The target is a diguanylate cyclase from Alphaproteobacteria, a type of enzyme that makes the bacterial messenger cyclic di-GMP. The site is a surface of helices, strand and loops, where a hydrophobic patch lies between acidic residues and a row of arginines.

Target sequence, possibly one domain of the enzyme: MTRRTDTPAKPEAQDQGAREALSRLTDENALLRAALAEARARLGEAEESGGQDALTALQDPRRFRGELERVVSQAARHGTPAALISVDLQDLKAINEGHGRIAGDAALRQVARLLKSLIRASDVAARNGGGAFSLLLDHLDADSALDTAERIARCIAAHPLDIGHAMVKLQVTVSVATIMPGDSVEEVLRRAARNRERVKEF

Starting sequence of the 85-residue helical minibinder: MAKRLRRLFMLIILNFAEDEEEQERLLKKYMKRLKKAEDEEDIEELAEVIKEVAKELERLRPSQADFLEEIAEKMEEEVEEEEEE

The predicted pose of the binder on its target:
């Protein structure tokens, strides 16, 4: 007769510890699968709701891509240039860390509101994620694309964010990618990305 | 004004040079002059550098000449207004 009394506490303790670990991992896996399923369902609802960024109501990246395709086609057809303006909110991480996520979200909403006030209804504004925004102007302003970029930076800097206990200064980096007749969408996106990097270097 | 002119120089090179190789060639050609003029706040020299690079790009790609000429004209108007004040 092999009794478990001499080893039951050790084998039962090992069995109990292993079963508890397995149970915790099983529960955690189920929670993660449920969270993933919920995230996928919310993504599907966002796609059906028409391509808007949930936080700012600006266009999301997919809708923006479609508008960019339209603008590129129009530039080629009419022989007139257009512009993609990139706006990057600096310090979003610092705002989140110093004042919390609610303040960071408020900063993003304020930048979006100010950008909308600076463009025409026919122009496009989108949020590409984080503190990155894009504008499409369907013709190049005769004054200059740089003048428009400076106007954007000046406007945002002139409206600090009021979070009740503090006024938080907002600063953006603004860069311009021209859309010339004959450009492809991919050429414009590469130019925009490169210009965003180069502007920060200077 | 000097910082604005430096940014205009970069905008022209980044958007009107054909590729990265041409961008780097133009940067190498003009950057020492540009930085010196910016450090000295020499607005006339900054404007001259911008006009030279715009004309070089017009020669390389004539199809963009109208756009480059408009940018240069606007720059000249702004420089003249600044000097009159």
């Amino acid at each position: 007769m092999t009794r478990r009394t001499d080893t039951p506490a050790k084998p039962e303790a090992q069995d109990q510890g292993a079963r508890e670990a397995l149970s915790r991992l099983t529960d955690e896996n189920a929670l993660l699968r449920a969270a993933l399923a919920e995230a996928r369902a919310r993504l599907g609802e966002a796609e059906e709701s028409g391509g808007q960024d949930a936080l700012t109501a600006l266009q999301d990246p997919r809708r923006f891509r479609g508008e960019l395709e339209r603008v590129v086609s129009q530039a080629a057809r009419h022989g007139t240039p257009a512009a993609l303006i990139s706006v990057d909110l600096q310090d979003l991480k610092a705002i989140n860390e110093g004042h919390g996520r609610i303040a960071g979200d408020a900063a993003l909403r304020q930048v979006a509101r100010l950008l909308k006030s600076l463009i025409r209804a026919s122009d496009v504004a989108a949020r590409n994620g984080g503190g990155a925004f894009s504008l499409l102007l369907d013709h190049l302003d005769a004054d200059s694309a740089l003048d428009t970029a400076e106007r954007i930076a000046r406007c945002i800097a002139a409206h600090p964010l009021d979070i009740g206990h503090a006024m938080v200064k907002l600063q953006v980096t603004v860069s311009v990618a021209t859309i010339m007749p004959g450009d492809s969408v991919e050429e414009v996106l590469r130019r925009a990305a490169r210009n965003r990097e180069r502007v920060k270097e200077f | 004004m000097a910082k604005r002119l430096r940014r205009l120089f970069m905008l022209i090179i980044l958007n009107f040079a054909e590729d990265e190789e041409e961008q780097e060639r133009l940067l190498k050609k003009y950057m020492k002059r540009l930085k010196k003029a910016e450090d000295e706040e020499d607005i006339e020299e900054l404007a001259e550098v911008i006009k030279e690079v715009a004309k070089e790009l017009e020669r390389l790609r004539p199809s963009q000449a109208d756009f480059l000429e408009e940018i240069a004209e606007k720059m000249e108007e702004e420089v003249e207004e600044e000097e009159e004040e």

All structures and effects on binding described here come from computation, and none has been measured. Each mutant is built from the best design so far, called the parent sequence, and is compared with it. Substitutions are always in the binder.

The first mutant has isoleucine in place of Glu24 and methionine in place of Gln64. Glu24, in helix 2, forms a salt bridge with target Arg198, while Gln64, in helix 4, only grazes target Met180. Predicted binding is much weaker, and the mutant has no reliable placement on the target. Isoleucine cannot pair with an arginine's charge, so the lost salt bridge is a plausible cause, although Met64 may share the blame.

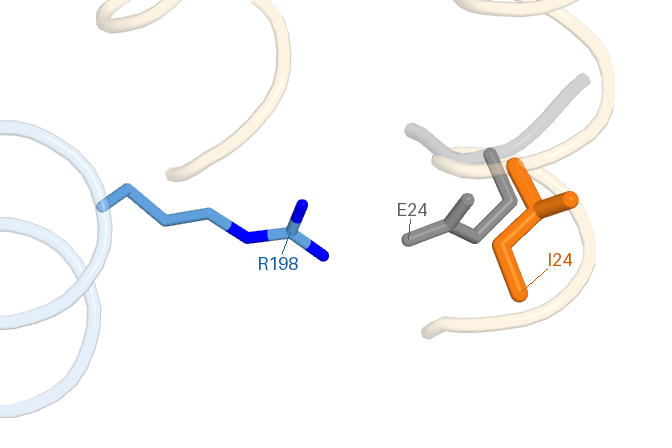
Isoleucine in place of Glu24, overlaid on the parent's pose near target Arg198, with the old side chain gray, the new one orange and target residues blue. Only one of the repeated predictions is pictured each time, with dashes for its possible hydrogen bonds; some don't hold up in repeat predictions, and the text doesn't count them.

Next comes tyrosine in place of Lys74, a helix 4 residue that rests against target Asp143. The result is far weaker predicted binding, with no dependable model of the complex. This edge of the site is acidic, and a bulky, neutral ring probably suits it less well than a flexible, positive side chain.

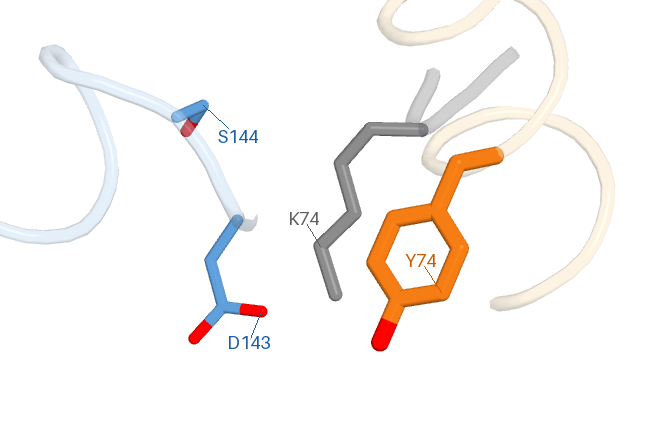
Tyrosine in place of Lys74, overlaid on the parent's pose near target Asp143 and Ser144.

Phe67, also in helix 4, lies against target Pro81 and Met180. With methionine in place of Phe67, predicted binding is weaker and the binder's position becomes uncertain. Methionine is still hydrophobic, which suggests that the patch also favors the broad, rigid face of a ring.

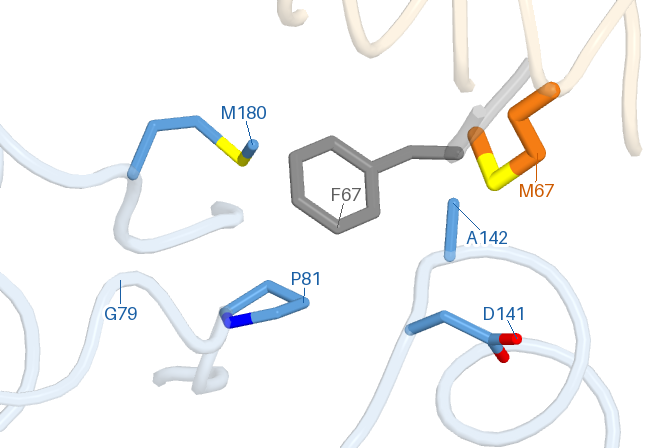
Methionine in place of Phe67, with target Pro81, Ala142 and Met180.

Another mutant combines tyrosine in place of Arg6, in helix 1, with tryptophan in place of Leu27, in helix 2. The original residues only brush the target, at Phe202 and Arg198 respectively. Predicted binding weakens, and no trustworthy pose emerges. Large rings at the rim might crowd the interface or disturb the binder's own packing, but their effects cannot be separated.

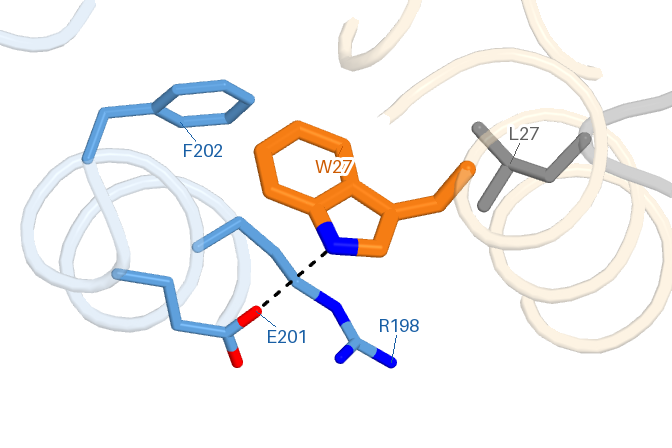
Tryptophan in place of Leu27, with target Arg198, Glu201 and Phe202.

Arginine in place of Phe67 again changes the residue that covers target Pro81 and Met180. This mutant is predicted to bind more weakly, and its docking is unresolved. Although target aspartates lie nearby, the immediate partners are nonpolar, so a charged group is probably a poor replacement for the ring.

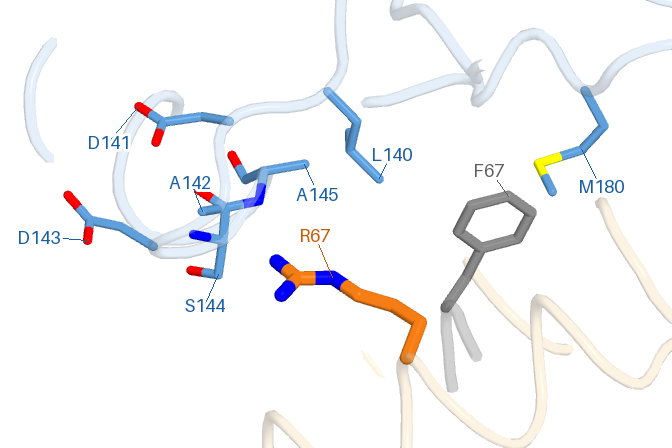
Arginine in place of Phe67, overlaid on the parent's pose near target Asp141, Asp143 and Met180.

In helix 1, Leu8 touches target Leu146. Glutamine in place of Leu8 makes predicted binding much weaker and leaves no convincing arrangement of the two proteins. An amide is costly to bury without hydrogen-bond partners, and it may upset hydrophobic packing either against the target or within the binder.

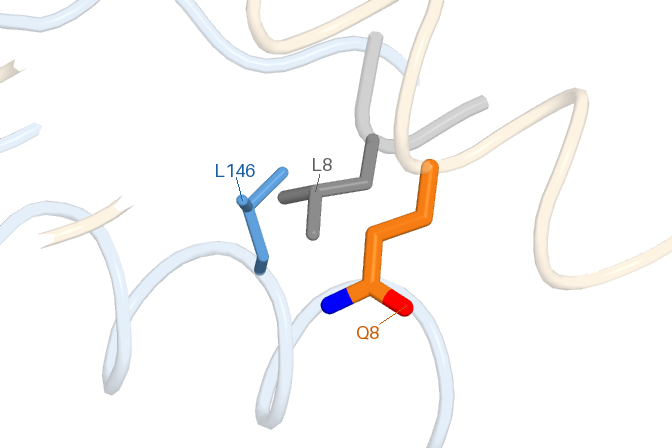
Glutamine in place of Leu8, with target Leu146.

Further along that helix, tryptophan in place of Phe16 enlarges a ring that sits against target Met180. Far weaker predicted binding follows, and the binder cannot be placed with confidence. Tryptophan keeps the aromatic character, so its extra bulk or its polar ring nitrogen may be what fits badly.

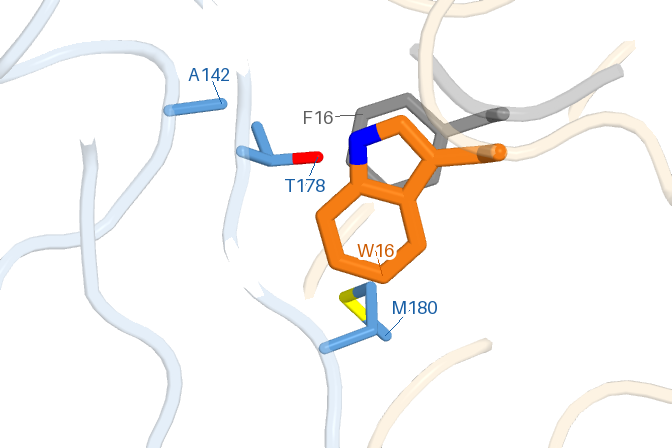
Tryptophan in place of Phe16, with target Ala142, Thr178 and Met180.

Tyrosine in place of Phe16 adds only a hydroxyl to the same ring beside target Met180. Here too, predicted binding is much weaker and the pose is unreliable. Together, the two mutants suggest a snug, nonpolar space with little tolerance for added size or polarity.

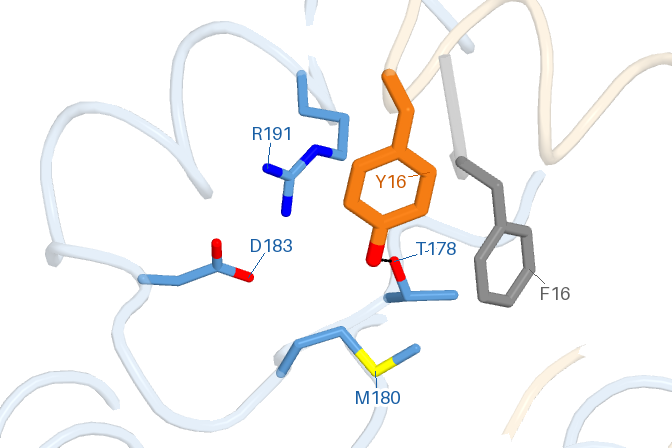
Tyrosine in place of Phe16, with target Thr178, Met180, Asp183 and Arg191.

The next mutant carries valine in place of Leu14 and asparagine in place of Gln23. Leu14, in helix 1, leans on target Asn195 and Arg198, and Gln23, in helix 2, on target Arg194. Predicted binding is far weaker, with no well-defined complex. Both new side chains are shorter and may fail to reach the target helix. Both also favor helical structure less than the originals, so either could be responsible.

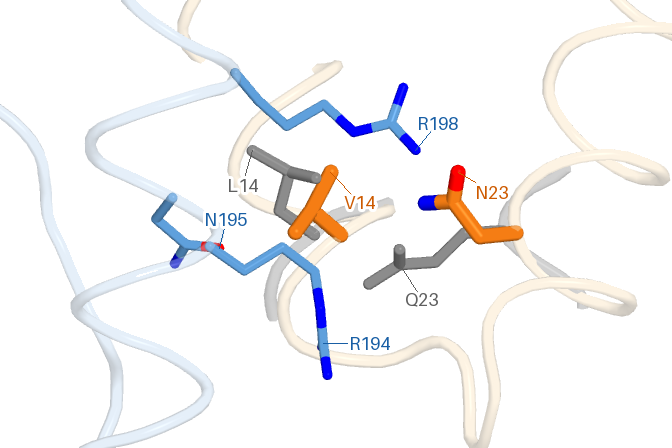
Valine in place of Leu14 and asparagine in place of Gln23, overlaid on the parent's pose near target Arg194, Asn195 and Arg198.

Proline in place of Asp66 alters a helix 4 position with no consistent contact with the target. Predicted binding is stronger, and this mutant becomes the parent sequence. Pro66 also stays clear of the target, but binder Leu11 now reaches target Ala142. The contacts do not readily explain the gain. Proline often disrupts helices, yet near the start of one it can fix the backbone in a useful shape, and removing a negative charge may also help near the acidic part of the site.

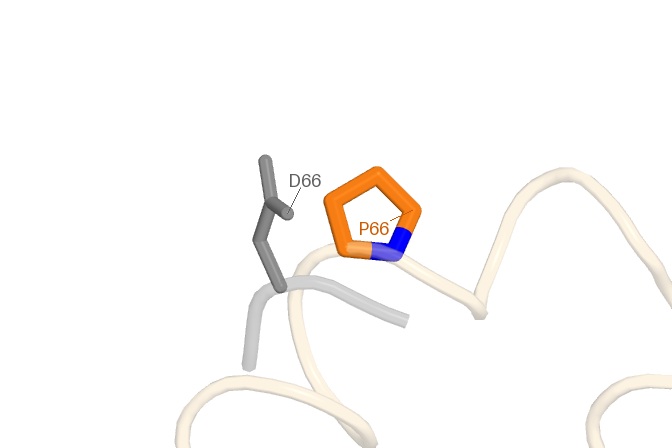
Proline in place of Asp66, with no target residue close enough to be drawn.

In this parent, Arg4 of helix 1 forms salt bridges with target Asp143, Asp147 and Glu150. Serine in place of Arg4 gives much weaker predicted binding and no settled pose. Serine has neither the reach nor the charge to engage that acidic cluster, which probably helps anchor this end of the helix.

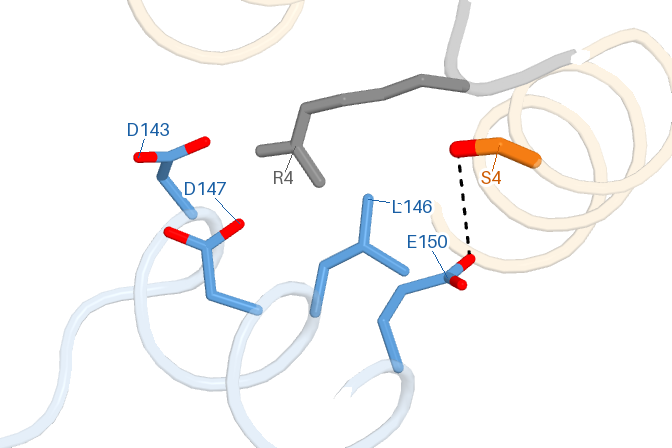
Serine in place of Arg4, with target Asp143, Leu146, Asp147 and Glu150.

Tyrosine in place of Phe16 is then paired with histidine in place of Lys74. In the parent, Phe16 contacts target Met180, while Lys74 bridges to target Asp141 and touches target Asp143. The pair is predicted to bind far more weakly, without a credible docked structure. Histidine is shorter than lysine and mostly neutral, so it would make a poorer salt-bridge partner. However, Tyr16 alone was already very damaging in the earlier parent, so little can be concluded about His74.

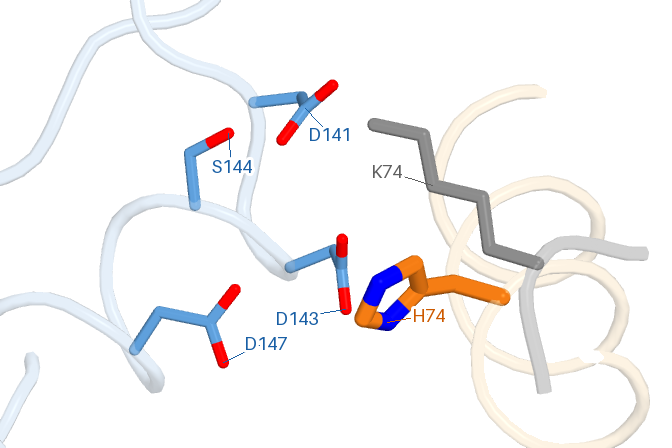
Histidine in place of Lys74, with target Asp141, Asp143, Ser144 and Asp147.

Asparagine in place of Leu14 changes, on its own, the residue lying against target Asn195 and Arg198. Predicted binding is weaker. Asn14 still touches target Asn195 but loses Arg198. Leucine can pack along the hydrocarbon stem of an arginine, and the loss suggests that this spot needs nonpolar reach despite its polar neighbors. The earlier mutant containing the shorter valine fits that reading.

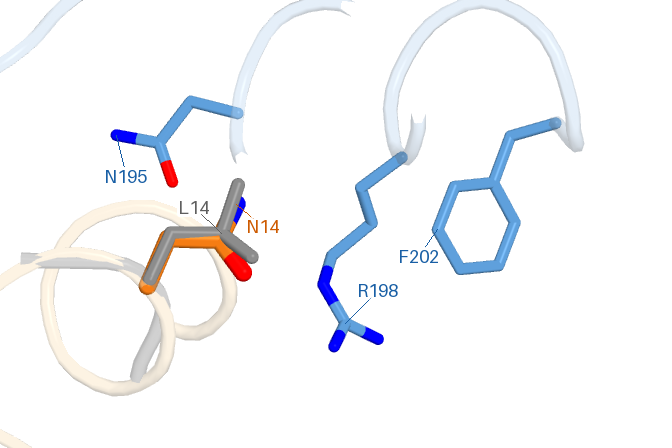
Asparagine in place of Leu14, with target Asn195, Arg198 and Phe202.

Two helix 4 substitutions come together next: arginine in place of Glu70 and arginine in place of Lys74. Glu70 sits near the similarly charged target Asp141, while Lys74 pairs with that aspartate and rests on target Asp143. Predicted binding strengthens, and both arginines pass into the parent sequence.

Arg70 now forms a salt bridge with target Asp141, and Arg74 with target Asp143. Binder Phe16 gains contact with target Ala142, and binder Ile71 with target Asp143. That aspartate loses its bridge to binder Arg4, but it is also no longer close to the negative charge of binder Glu78. Turning repulsion into attraction is the likely benefit, though neither arginine can be credited alone.

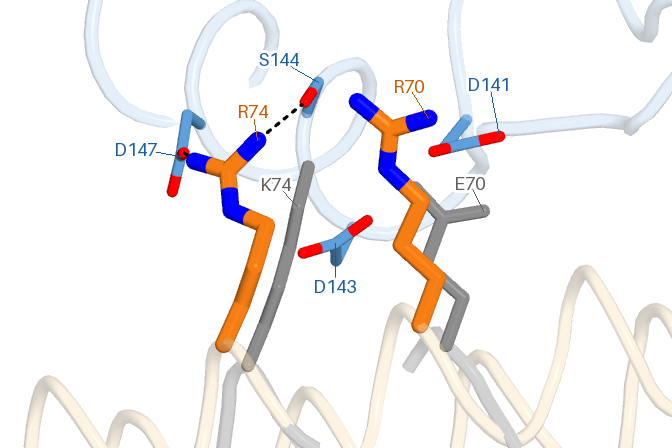
Arginine in place of both Glu70 and Lys74, with target Asp141, Asp143, Ser144 and Asp147.

A further mutant has leucine in place of Ile43 and glutamate in place of Phe67. Ile43, in helix 3, makes no lasting target contact, whereas Phe67 now covers target Pro81, Met180 and Pro181. Predicted binding is much weaker. Leu43 remains away from the target, and Glu67 trades the ring's packing for a hydrogen bond to the backbone of target Ala142. Binder Arg70 loses its bridge to target Asp141, and binder Leu8 parts from target Leu146. Given the other results at position 67, the likelier culprit is glutamate, which removes the ring and brings negative charge toward the target's aspartates.

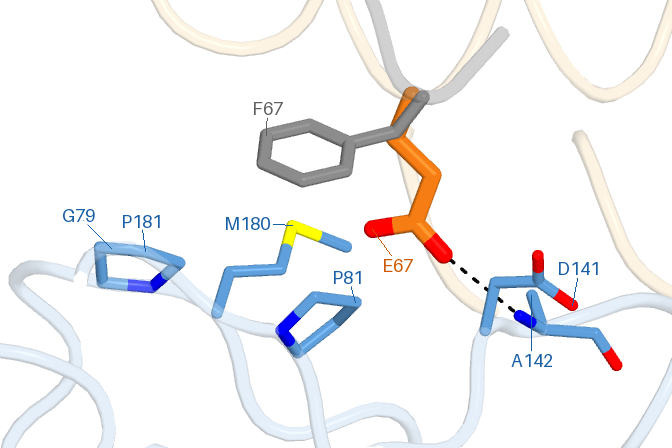
Glutamate in place of Phe67, with target Pro81, Asp141, Ala142, Met180 and Pro181.

Back in helix 1, tryptophan in place of Met10 accompanies serine in place of Asn15. Met10 touches target Phe202. Asn15 lies along the target's strand, hydrogen bonding to the backbone of Val176 and Thr178 and also to target Asn195. The outcome is far weaker predicted binding.

Trp10 still contacts target Phe202, but Ser15 hydrogen bonds only to target Thr178, and the backbone bonds are gone. Binder Lys-free positions aside, the surrounding contacts also shift: binder Arg6 and Arg7 engage target Phe202, while binder Arg4 loses its bridge to target Glu150 and binder Phe16 leaves target Ala142. An asparagine amide can both donate and accept hydrogen bonds along a strand's edge, which short serine probably cannot match. The bulk of Trp10 may contribute too.

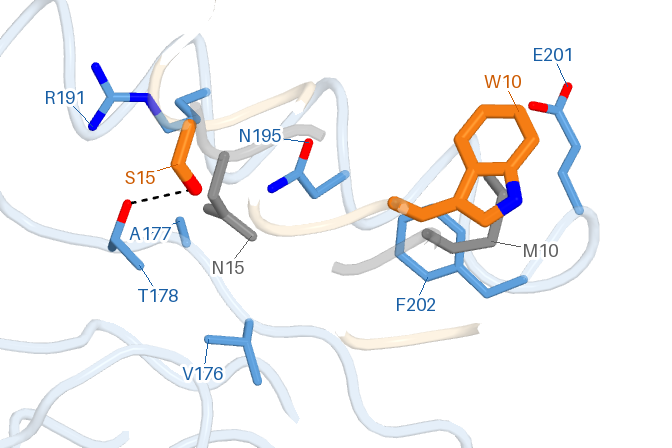
Serine in place of Asn15 and tryptophan in place of Met10, with target Val176, Thr178, Asn195 and Phe202.

Lysine in place of Arg6 and isoleucine in place of Leu57 are conservative substitutions in helices 1 and 3, where neither parent residue holds a persistent target contact. Predicted binding is stronger, so both are kept. The new residues do not engage the target either, though binder Phe16 gains contact with target Thr178 and binder Leu8 loses target Leu146. A small adjustment of the helices is possible, but the contacts offer no clear explanation.

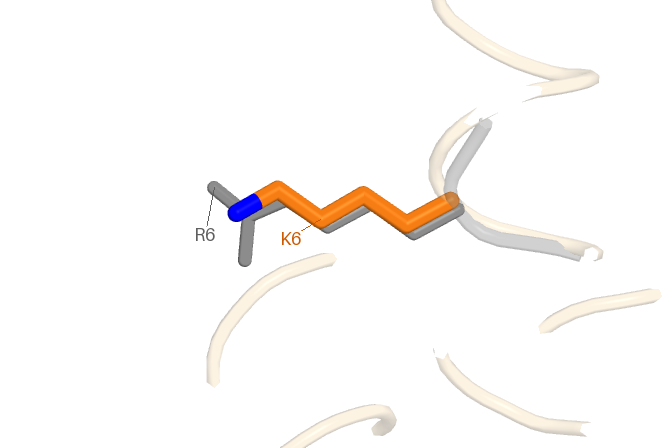
Lysine in place of Arg6, with no target residue near enough to be shown.

Phenylalanine in place of Met10 changes the side chain resting on target Phe202. This gives stronger predicted binding, and the substitution is retained. Phe10 has the same partner, so the gain probably comes from a better fit, with a rigid ring meeting another ring. The earlier Trp10 mutant also lost Asn15, so it cannot show whether a larger ring would serve.

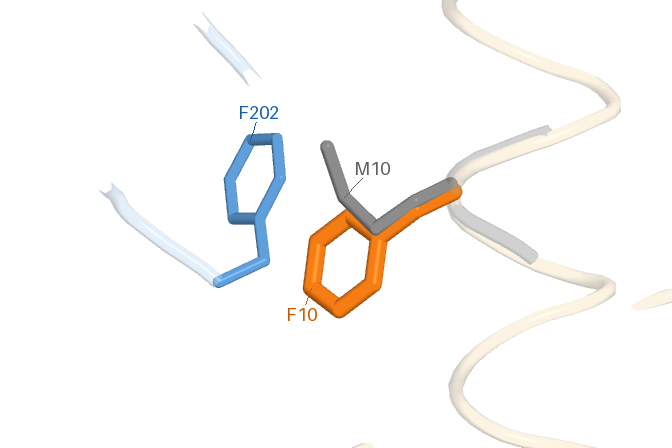
Phenylalanine in place of Met10, with target Phe202.

That mutant is the best design overall. It differs from the start by Lys6, Phe10, Ile57, Pro66, Arg70 and Arg74, its interface is modelled with confidence, and its predicted binding is much stronger than that of the starting design.

Final sequence: MAKRLKRLFFLIILNFAEDEEEQERLLKKYMKRLKKAEDEEDIEELAEVIKEVAKEIERLRPSQAPFLERIAERMEEEVEEEEEE

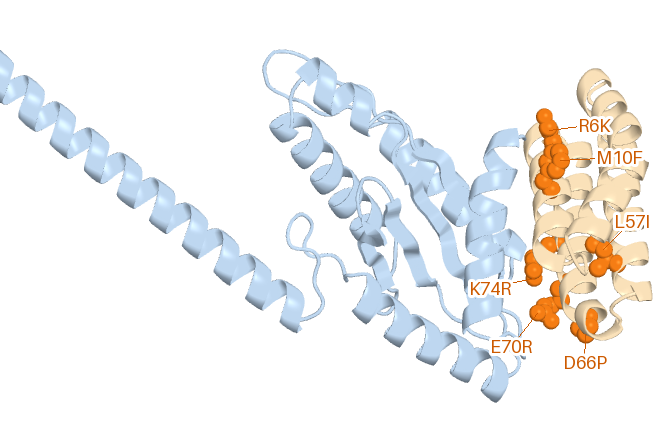
The whole final complex, with the target pale blue, the binder pale orange and the side chains that differ from the start as orange spheres.

For this target, the predictions favor a closely fitted hydrophobic center. Binder Phe16 lies against target Ala142, Thr178 and Met180, binder Phe67 covers target Pro81, Met180 and Pro181, and binder Phe10 meets target Phe202. Leucines complete the packing, at position 11 against target Ala142, Leu146 and Val176 and at position 14 against target Arg198. Among them, binder Asn15 supplies hydrogen bonds to the target's strand backbone.

Around that center, the predictions favor complementary charges. Long, positive side chains at binder positions 4, 7, 70 and 74 face target Asp141, Asp143, Asp147 and Glu150, while binder Glu24 pairs with target Arg198. They disfavor tyrosine or tryptophan at 16, losing the ring at 67, polar residues at 8 and 14, and losing the positive charge at 4 or 74. Replacing Asn15 or Glu24 also looks risky, though each was changed only alongside another residue. Positions outside the interface can matter as well, as Pro66 and the pairing of Lys6 with Ile57 show, but their predicted benefits are harder to anticipate from contacts.